# Fitting a nanobody to a bacterial AraC/XylS-type domain

The target, a bacterial HTH araC/xylS-type domain-containing protein, presents a largely helical surface where oily and aromatic side chains lie among charged and polar ones. The chemical problem is to cover the oily parts without stranding polar groups away from water.

Target sequence: MNPVQKALWFVEGHLQNDLSLESIAAACHVSPYHLTRAFAATMGLSLMRYVRARRLSEAAQRLAAGADDILTIALDYQYGSHEAFTRAFRERFERTPEQVRAQGYLAELSLKD

Starting nanobody: QVQLQESGGGLVQPGGSLRLSCAASGSIASLLMVGWYRQAPGKQREPVAISFLIVGEMYAEPVKGRFTISRDNAQNKVYLQMNSLKPEDTAVYYCWLLGLDLYTQSWGQGTQVTVSS

Computed backbone of the complex, before any changes:
């Protein structure tokens, strides 16, 4: 579907920018309602859950590569604090950002869903 | 973890063509995305071409009509055919994949493409 394809491209190019349902829908030239329905029907998860998952995955890659400042990473992906970022990160990866940075890789992380 | 290795880069004159190849160490048939990114000196890495499992292919505007992504699921390879090359296409090109879990991803080591007159 054209709207879902456009949304995927836009999100992947803007993970460090402010992303809202409204801004993504505007970039795709469709209503937020239409995009929400089309994305969920095609992808099997909500658009904003997709955005959150992708941001955390990109953050994890930066941490594994040795990124120095966890707060900078959190702010880059639009978390309001280190603590909010750490909680979301642990929920998804069952590891803290500090643990992933110290390990230097993401192998053997258990993903639930 | 799937490992990716690019080949086919090199030096080419403007207007020339190159075909990049990316060999994967595992299956690419059920991946959400496979694609090509590039990074020029002093610039951020940017998407060039992405093949989505469900919704076809998309290209960055500067390469539309000149570049074509394709994949061979049987051989676990991804290709980028680059035609009508311009100096602005000079960059390191990286193969990339993203799994259906939205977490499992891999990057190749990169292959240099230099377009120079």
């Amino acid at each position: 579907m054209n709207p879902v394809q456009k949304a995927l491209w836009f999100v992947e190019g803007h993970l460090q920018n402010d992303l809202s349902l409204e801004s993504i829908a505007a970039a795709c030239h469709v209503s937020p309602y239409h995009l929400t329905r089309a994305f969920a029907a095609t992808m099997g998860l909500s658009l904003m859950r997709y955005v959150r998952a992708r941001r955390l995955s990109e953050a994890a890659q930066r941490l594994a590569a040795g990124a120095d400042d966890i707060l900078t990473i959190a702010l880059d992906y639009q978390y309001g604090s280190h603590e909010a970022f750490t909680r979301a990160f642990r929920e998804r990866f069952e590891r803290t950002p500090e643990q992933v940075r110290a390990q230097g890789y993401l192998a053997e992380l258990s993903l639930k869903d | 973890q799937v490992q990716l290795q690019e080949s086919g880069g090199g030096l080419v004159q403007p207007g020339g063509s190159l075909r990049l190849s990316c060999a994967a160490s595992g299956s690419i048939a059920s991946l959400l995305m496979v694609g090509w990114y590039r990074q020029a000196p002093g610039k951020q890495r940017e998407p060039v071409a992405i093949s989505f499992l469900i919704v076809g292919e998309m290209y960055a505007e500067p390469v539309k009509g000149r570049f074509t992504i394709s994949r061979d699921n049987a051989q676990n390879k991804v290709y980028l055919q680059m035609n009508s090359l311009k100096p602005e296409d000079t960059a390191v090109y990286y193969c990339w994949l993203l799994g259906l879990d939205l977490y499992t991803q891999s990057w190749g080591q990169g292959t240099q493409v230099t377009v120079s007159s």

All structures and outcomes here are computed, not measured, with each effect inferred by comparing modelled interfaces. Residues are numbered sequentially along each chain, not by an antibody scheme. Every change is in the binder, and each mutant is compared with the baseline, the best design so far.

## The CDR1 and CDR3 binding loops

What does histidine in place of Leu32 do?

Prediction: The mutant is expected to be a comparable binder, and the baseline stays. In CDR1, leucine rests against target Met43, whereas histidine meets target Tyr50 and hydrogen-bonds to it. One interaction may simply compensate for the other.

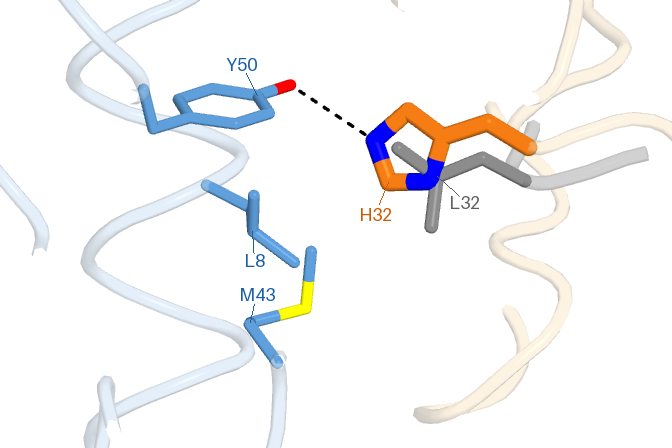
Histidine in place of Leu32 near target Leu8, Met43 and Tyr50, with the old side chain gray, the new one orange and target residues blue. Dashes in these pictures mark polar contacts in a single prediction; the text counts only contacts that most of the models share.

How does alanine in place of Leu98 fare?

Prediction: A weaker binder is expected. This CDR3 leucine lies against target Arg54, while alanine makes no lasting contact. Arginine has a hydrocarbon stem beneath its charged tip, which alanine is probably too short to cover.

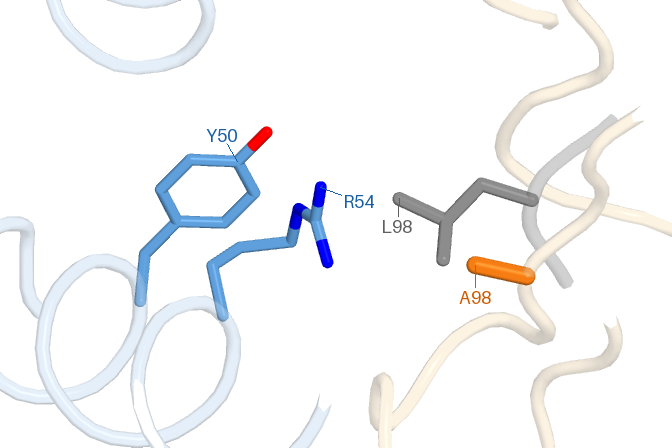
Alanine in place of Leu98, with target Tyr50 and Arg54.

What follows from glycine in place of Tyr103?

Prediction: This mutant is expected to be a weaker binder. The CDR3 tyrosine nestles among target Phe93, Leu106, Leu109 and Leu111 and hydrogen-bonds to the Leu106 backbone. Glycine only grazes target Ser57 and Arg92, so the likely cost is lost hydrophobic burial, perhaps along with a floppier loop.

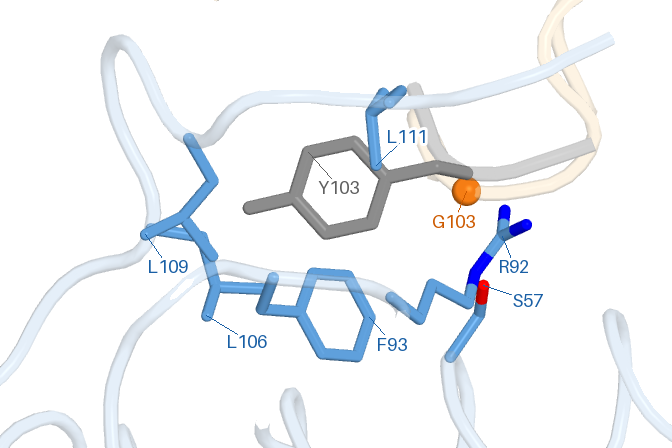
Glycine in place of Tyr103, with target Phe93, Leu106, Leu109 and Leu111.

## CDR2 and the neighboring loops

Does leucine in place of Ile50 matter?

Prediction: Binding is expected to be about as strong, and isoleucine stays. Either side chain at this CDR2 position leans on target Trp9, suggesting that the broad ring accepts both branching patterns.

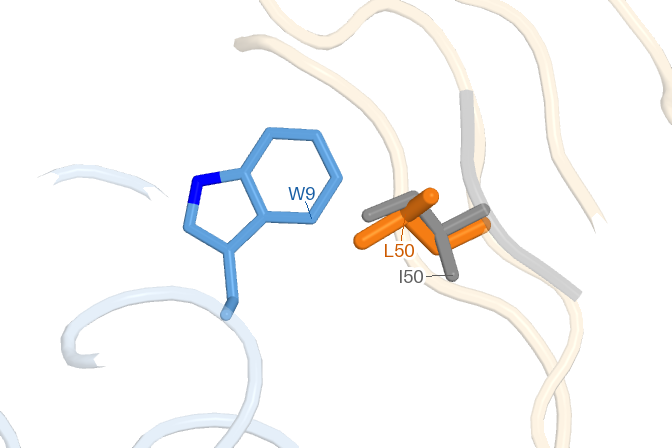
Leucine in place of Ile50, with target Trp9.

What about methionine in place of Leu32 together with arginine in place of Tyr103?

Prediction: The pair is expected to make a weaker binder. Methionine preserves the contact with target Met43. Arginine gives up tyrosine's hydrophobic neighbors and brings its positive charge close to target Arg92 and Lys112. Repulsion is a plausible contributor, though neither change is tested alone.

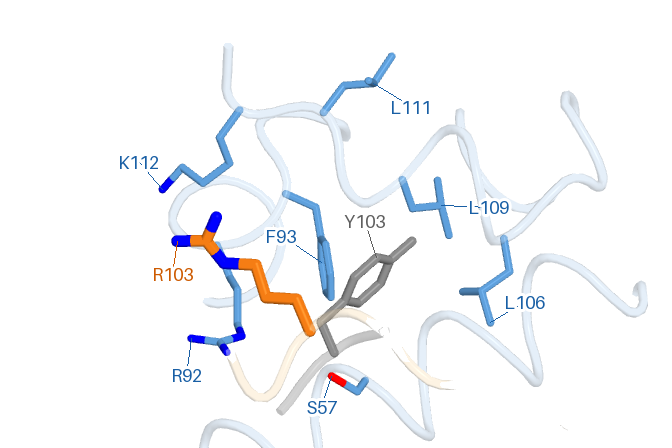
Arginine in place of Tyr103, with target Arg92, Phe93, Leu106 and Lys112.

What happens with asparagine in place of Gly56 and tyrosine in place of Leu102?

Prediction: The result is expected to be a weaker binder. Position 56 in CDR2 only brushes target Gln5 either way. In CDR3, leucine touches target Tyr50 and Ala53, and its backbone hydrogen-bonds to Ser57. Tyrosine instead meets target Leu45 and Tyr50 and bonds to the Met43 backbone. Binder Met33 and Val55 also lose interactions, so the new contacts may not repay the disturbance.

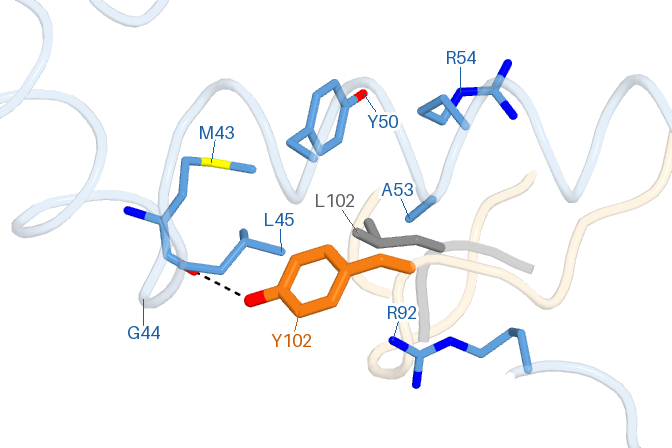
Tyrosine in place of Leu102, with target Met43, Leu45, Tyr50 and Ala53.

## Along the target's N-terminal helix

What comes of phenylalanine in place of Val55 and arginine in place of Leu100?

Prediction: This mutant is expected to be a stronger binder and becomes the baseline. In CDR2, valine contacts target Gln5 and bonds to it through the backbone. Phenylalanine loses that bond but spreads across target Asn2, Val4, Gln5 and Leu8. Position 100 in CDR3 has no stable partner before or after, while binder Gln105 gains hydrogen bonds to target Arg54 and Gln61. Either change could be responsible.

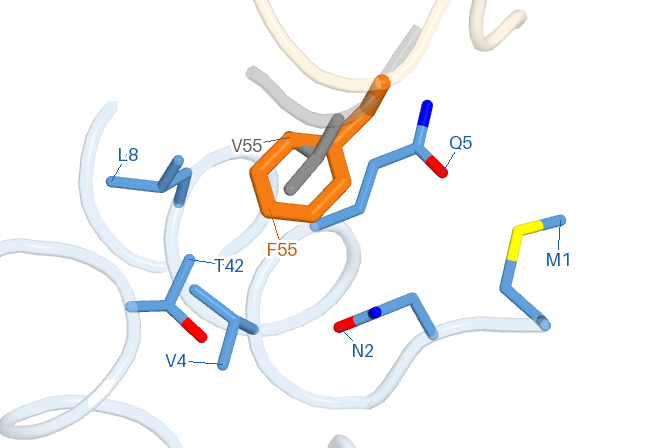
Phenylalanine in place of Val55, with target Asn2, Val4, Gln5 and Leu8.

How does tyrosine in place of Phe55 compare?

Prediction: It is expected to give a weaker binder. The ring stays against target Asn2, Val4 and Gln5 but leaves Leu8, and hydrogen bonds form to target Thr42 and Gln5. Those bonds may not repay the cost of stripping water from the added hydroxyl.

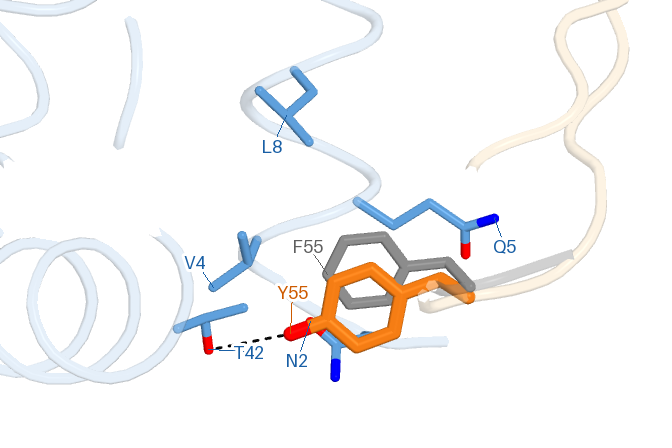
Tyrosine in place of Phe55, with target Val4, Gln5, Leu8 and Thr42.

And tyrosine in place of both Phe52 and Phe55?

Prediction: A weaker binder is expected, so both phenylalanines stay. Position 52, also in CDR2, keeps its contacts with target Gln5 and Leu8, while Tyr55 again trades target Leu8 for Thr42. That trade could account for the outcome, leaving the effect of Tyr52 unclear.

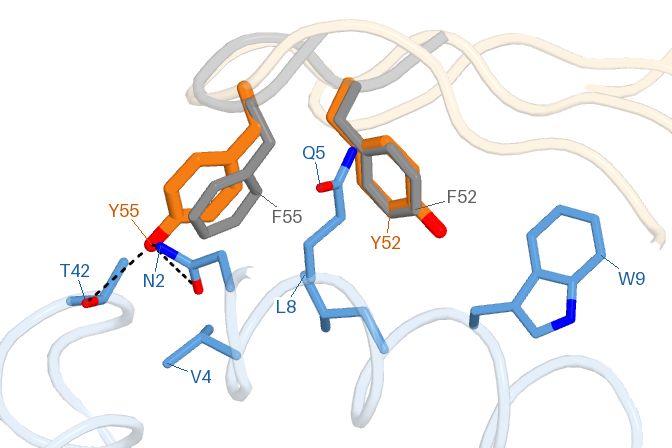
Tyrosine in place of Phe52 and Phe55, with target Gln5, Leu8, Trp9 and Thr42.

## CDR3 and its surroundings

What does glutamine in place of Asp101 bring?

Prediction: The mutant is expected to be a stronger binder, and the change is carried forward. In the baseline this aspartate has no persistent contact, whereas glutamine reaches target Asp113. Binder Leu102 also exchanges target Tyr50 for Ser110 and Asp113. Removing a negative charge plausibly lets the loop approach the target's acidic end.

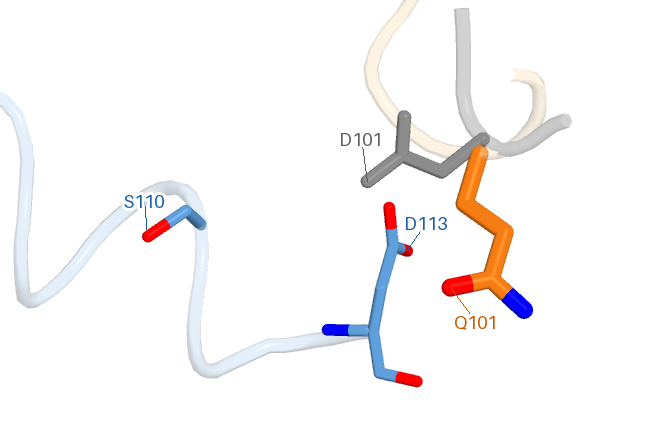
Glutamine in place of Asp101, with target Ser110 and Asp113.

How do glutamine in place of Leu98 and methionine in place of Thr104 fare together?

Prediction: A far weaker binder is expected. Glutamine scarcely reaches target Arg54, which leucine covers, and methionine loses threonine's contact with target Gln61. The nanobody also shifts on the target. This fits a need for leucine's oily bulk at 98, although the two changes cannot be separated.

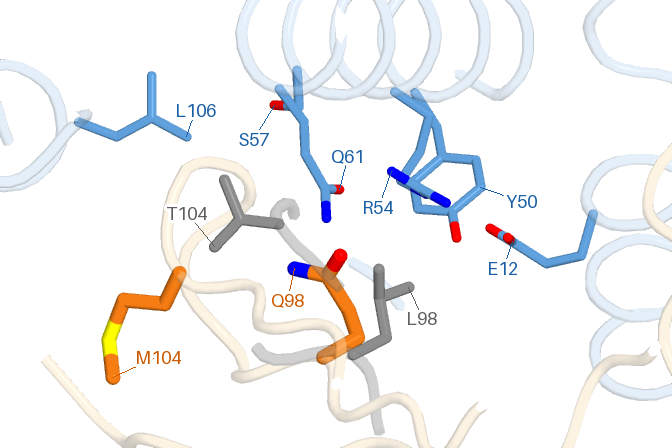
Glutamine in place of Leu98 and methionine in place of Thr104, with target Arg54 and Gln61.

## Across the three binding loops

What results from tryptophan in place of Gly56 and phenylalanine in place of Leu102?

Prediction: Together they are expected to make a weaker binder. Where glycine skims target Gln5, tryptophan covers Asn2, Val4, Gln5 and Thr42. Phenylalanine keeps leucine's backbone hydrogen bonds to target Ser57 and Arg92 but swaps Leu109, Ser110 and Asp113 for Glu108. The nanobody sits differently, suggesting that the added bulk is hard to accommodate.

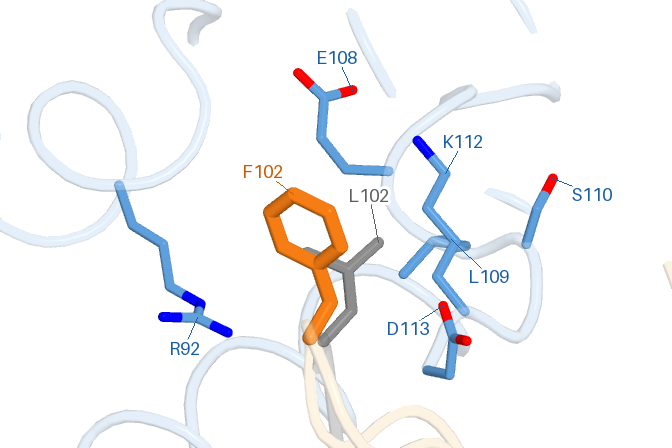
Phenylalanine in place of Leu102, with target Arg92, Glu108, Leu109 and Asp113.

What about alanine in place of both Leu31 and Phe55?

Prediction: This mutant is expected to be a stronger binder and takes over as the baseline. Position 31 in CDR1 has no regular target contact in either form. Ala55 gives up the ring's contacts with target Asn2, Val4 and Thr42 but makes a backbone hydrogen bond to Gln5, and binder Met33 regains target Leu8. The ring appears dispensable in this combination, though the contacts do not show which change helps.

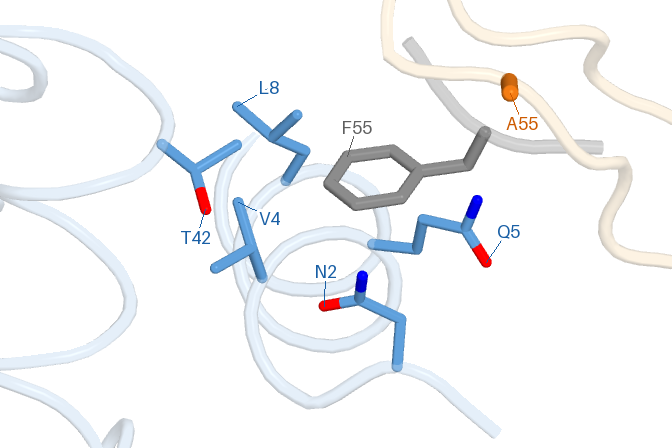
Alanine in place of Phe55, with target Asn2, Val4, Gln5 and Thr42.

What does leucine in place of Thr104 do?

Prediction: A similarly strong binder is expected, so threonine remains. Leucine keeps this CDR3 position against target Gln61 and adds Ser57 and Leu106. The contacts do not explain why wider coverage brings no gain.

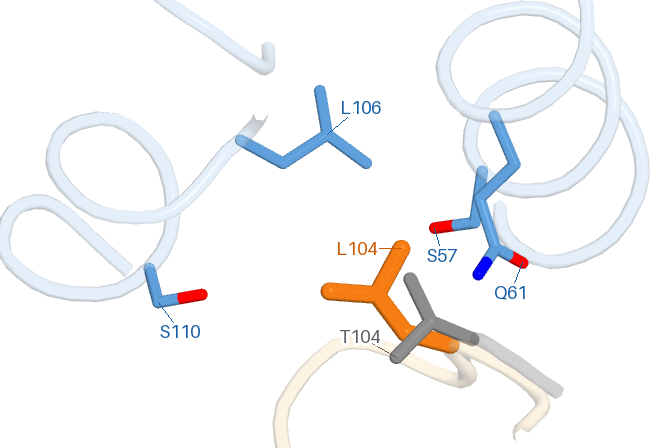
Leucine in place of Thr104, with target Ser57, Gln61 and Leu106.

What happens with phenylalanine in place of Leu32 and proline in place of Ile50?

Prediction: The mutant is expected to be a far weaker binder. Phenylalanine adds target Leu8 to leucine's partners Met43 and Tyr50, and proline still touches target Trp9. However, binder Met33 loses target Leu8 and Glu12. The larger ring may crowd its neighbor, or proline, lacking a backbone NH, may distort the strand at the base of CDR2.

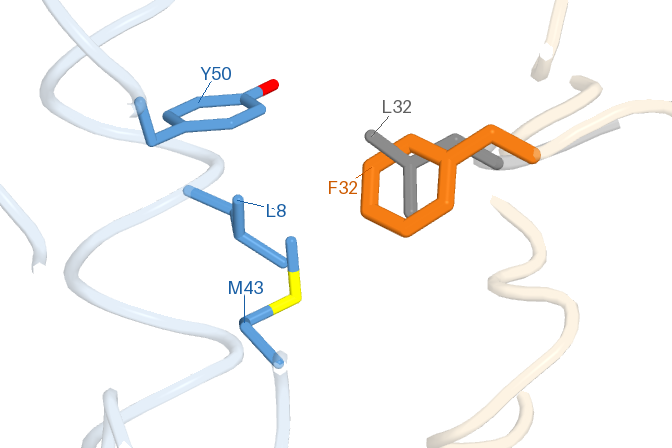
Phenylalanine in place of Leu32, with target Leu8, Met43 and Tyr50.

How does leucine in place of Ile50 fare on this baseline?

Prediction: It is expected to give an equivalent binder and is not kept. Both residues again lie against target Trp9, consistent with their matching size and oily character.

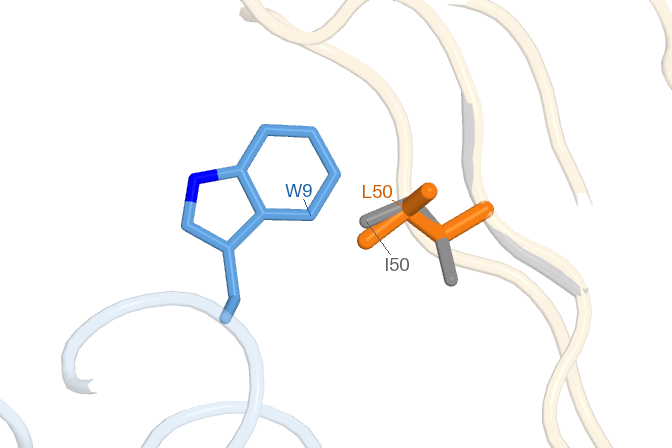
Leucine in place of Ile50, beside target Trp9.

## The whole interface

The best design carries alanine in place of Leu31 and Val55, arginine in place of Leu100 and glutamine in place of Asp101. It is expected to be a far stronger binder than the starting nanobody.

Final sequence: QVQLQESGGGLVQPGGSLRLSCAASGSIASALMVGWYRQAPGKQREPVAISFLIAGEMYAEPVKGRFTISRDNAQNKVYLQMNSLKPEDTAVYYCWLLGRQLYTQSWGQGTQVTVSS

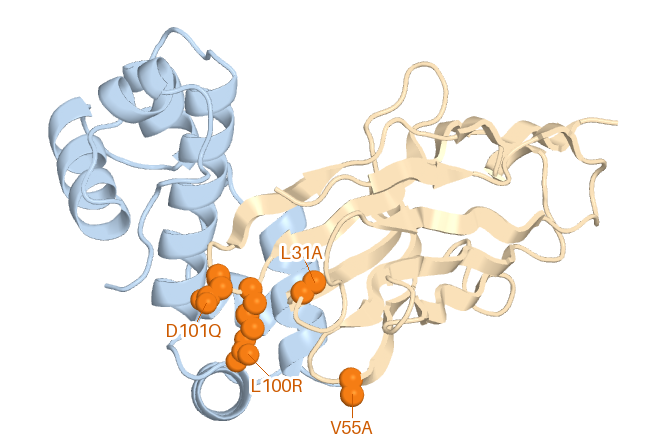
The final complex, with the target pale blue, the binder pale orange and side chains that differ from the start as orange spheres.

The predictions favor a hydrophobic binder face over target Leu8 and Trp9, built from Met33, Pro47, Phe52, Met58, Ala60 and either isoleucine or leucine at 50. Binder position 55 can be small, with its backbone bonding to target Gln5.

In CDR3, they favor leucine at 98 against target Arg54, neutral glutamine over aspartate at 101, and tyrosine at 103, which in the final model lies against target Tyr50, Ala53 and Arg54. Hydrogen bonds complete the fit, running from the binder's Leu102 backbone to target Ser57 and Arg92, and from binder Gln105 to target Arg54, Glu58 and Gln61.

They disfavor cutting back the side chain at 98 or 103, and tyrosine at 55. Combined changes also cast suspicion on glutamine at 98, positive charge at 103, aromatic rings at 102 and proline at 50. An extra contact or hydrogen bond does not by itself improve predicted binding.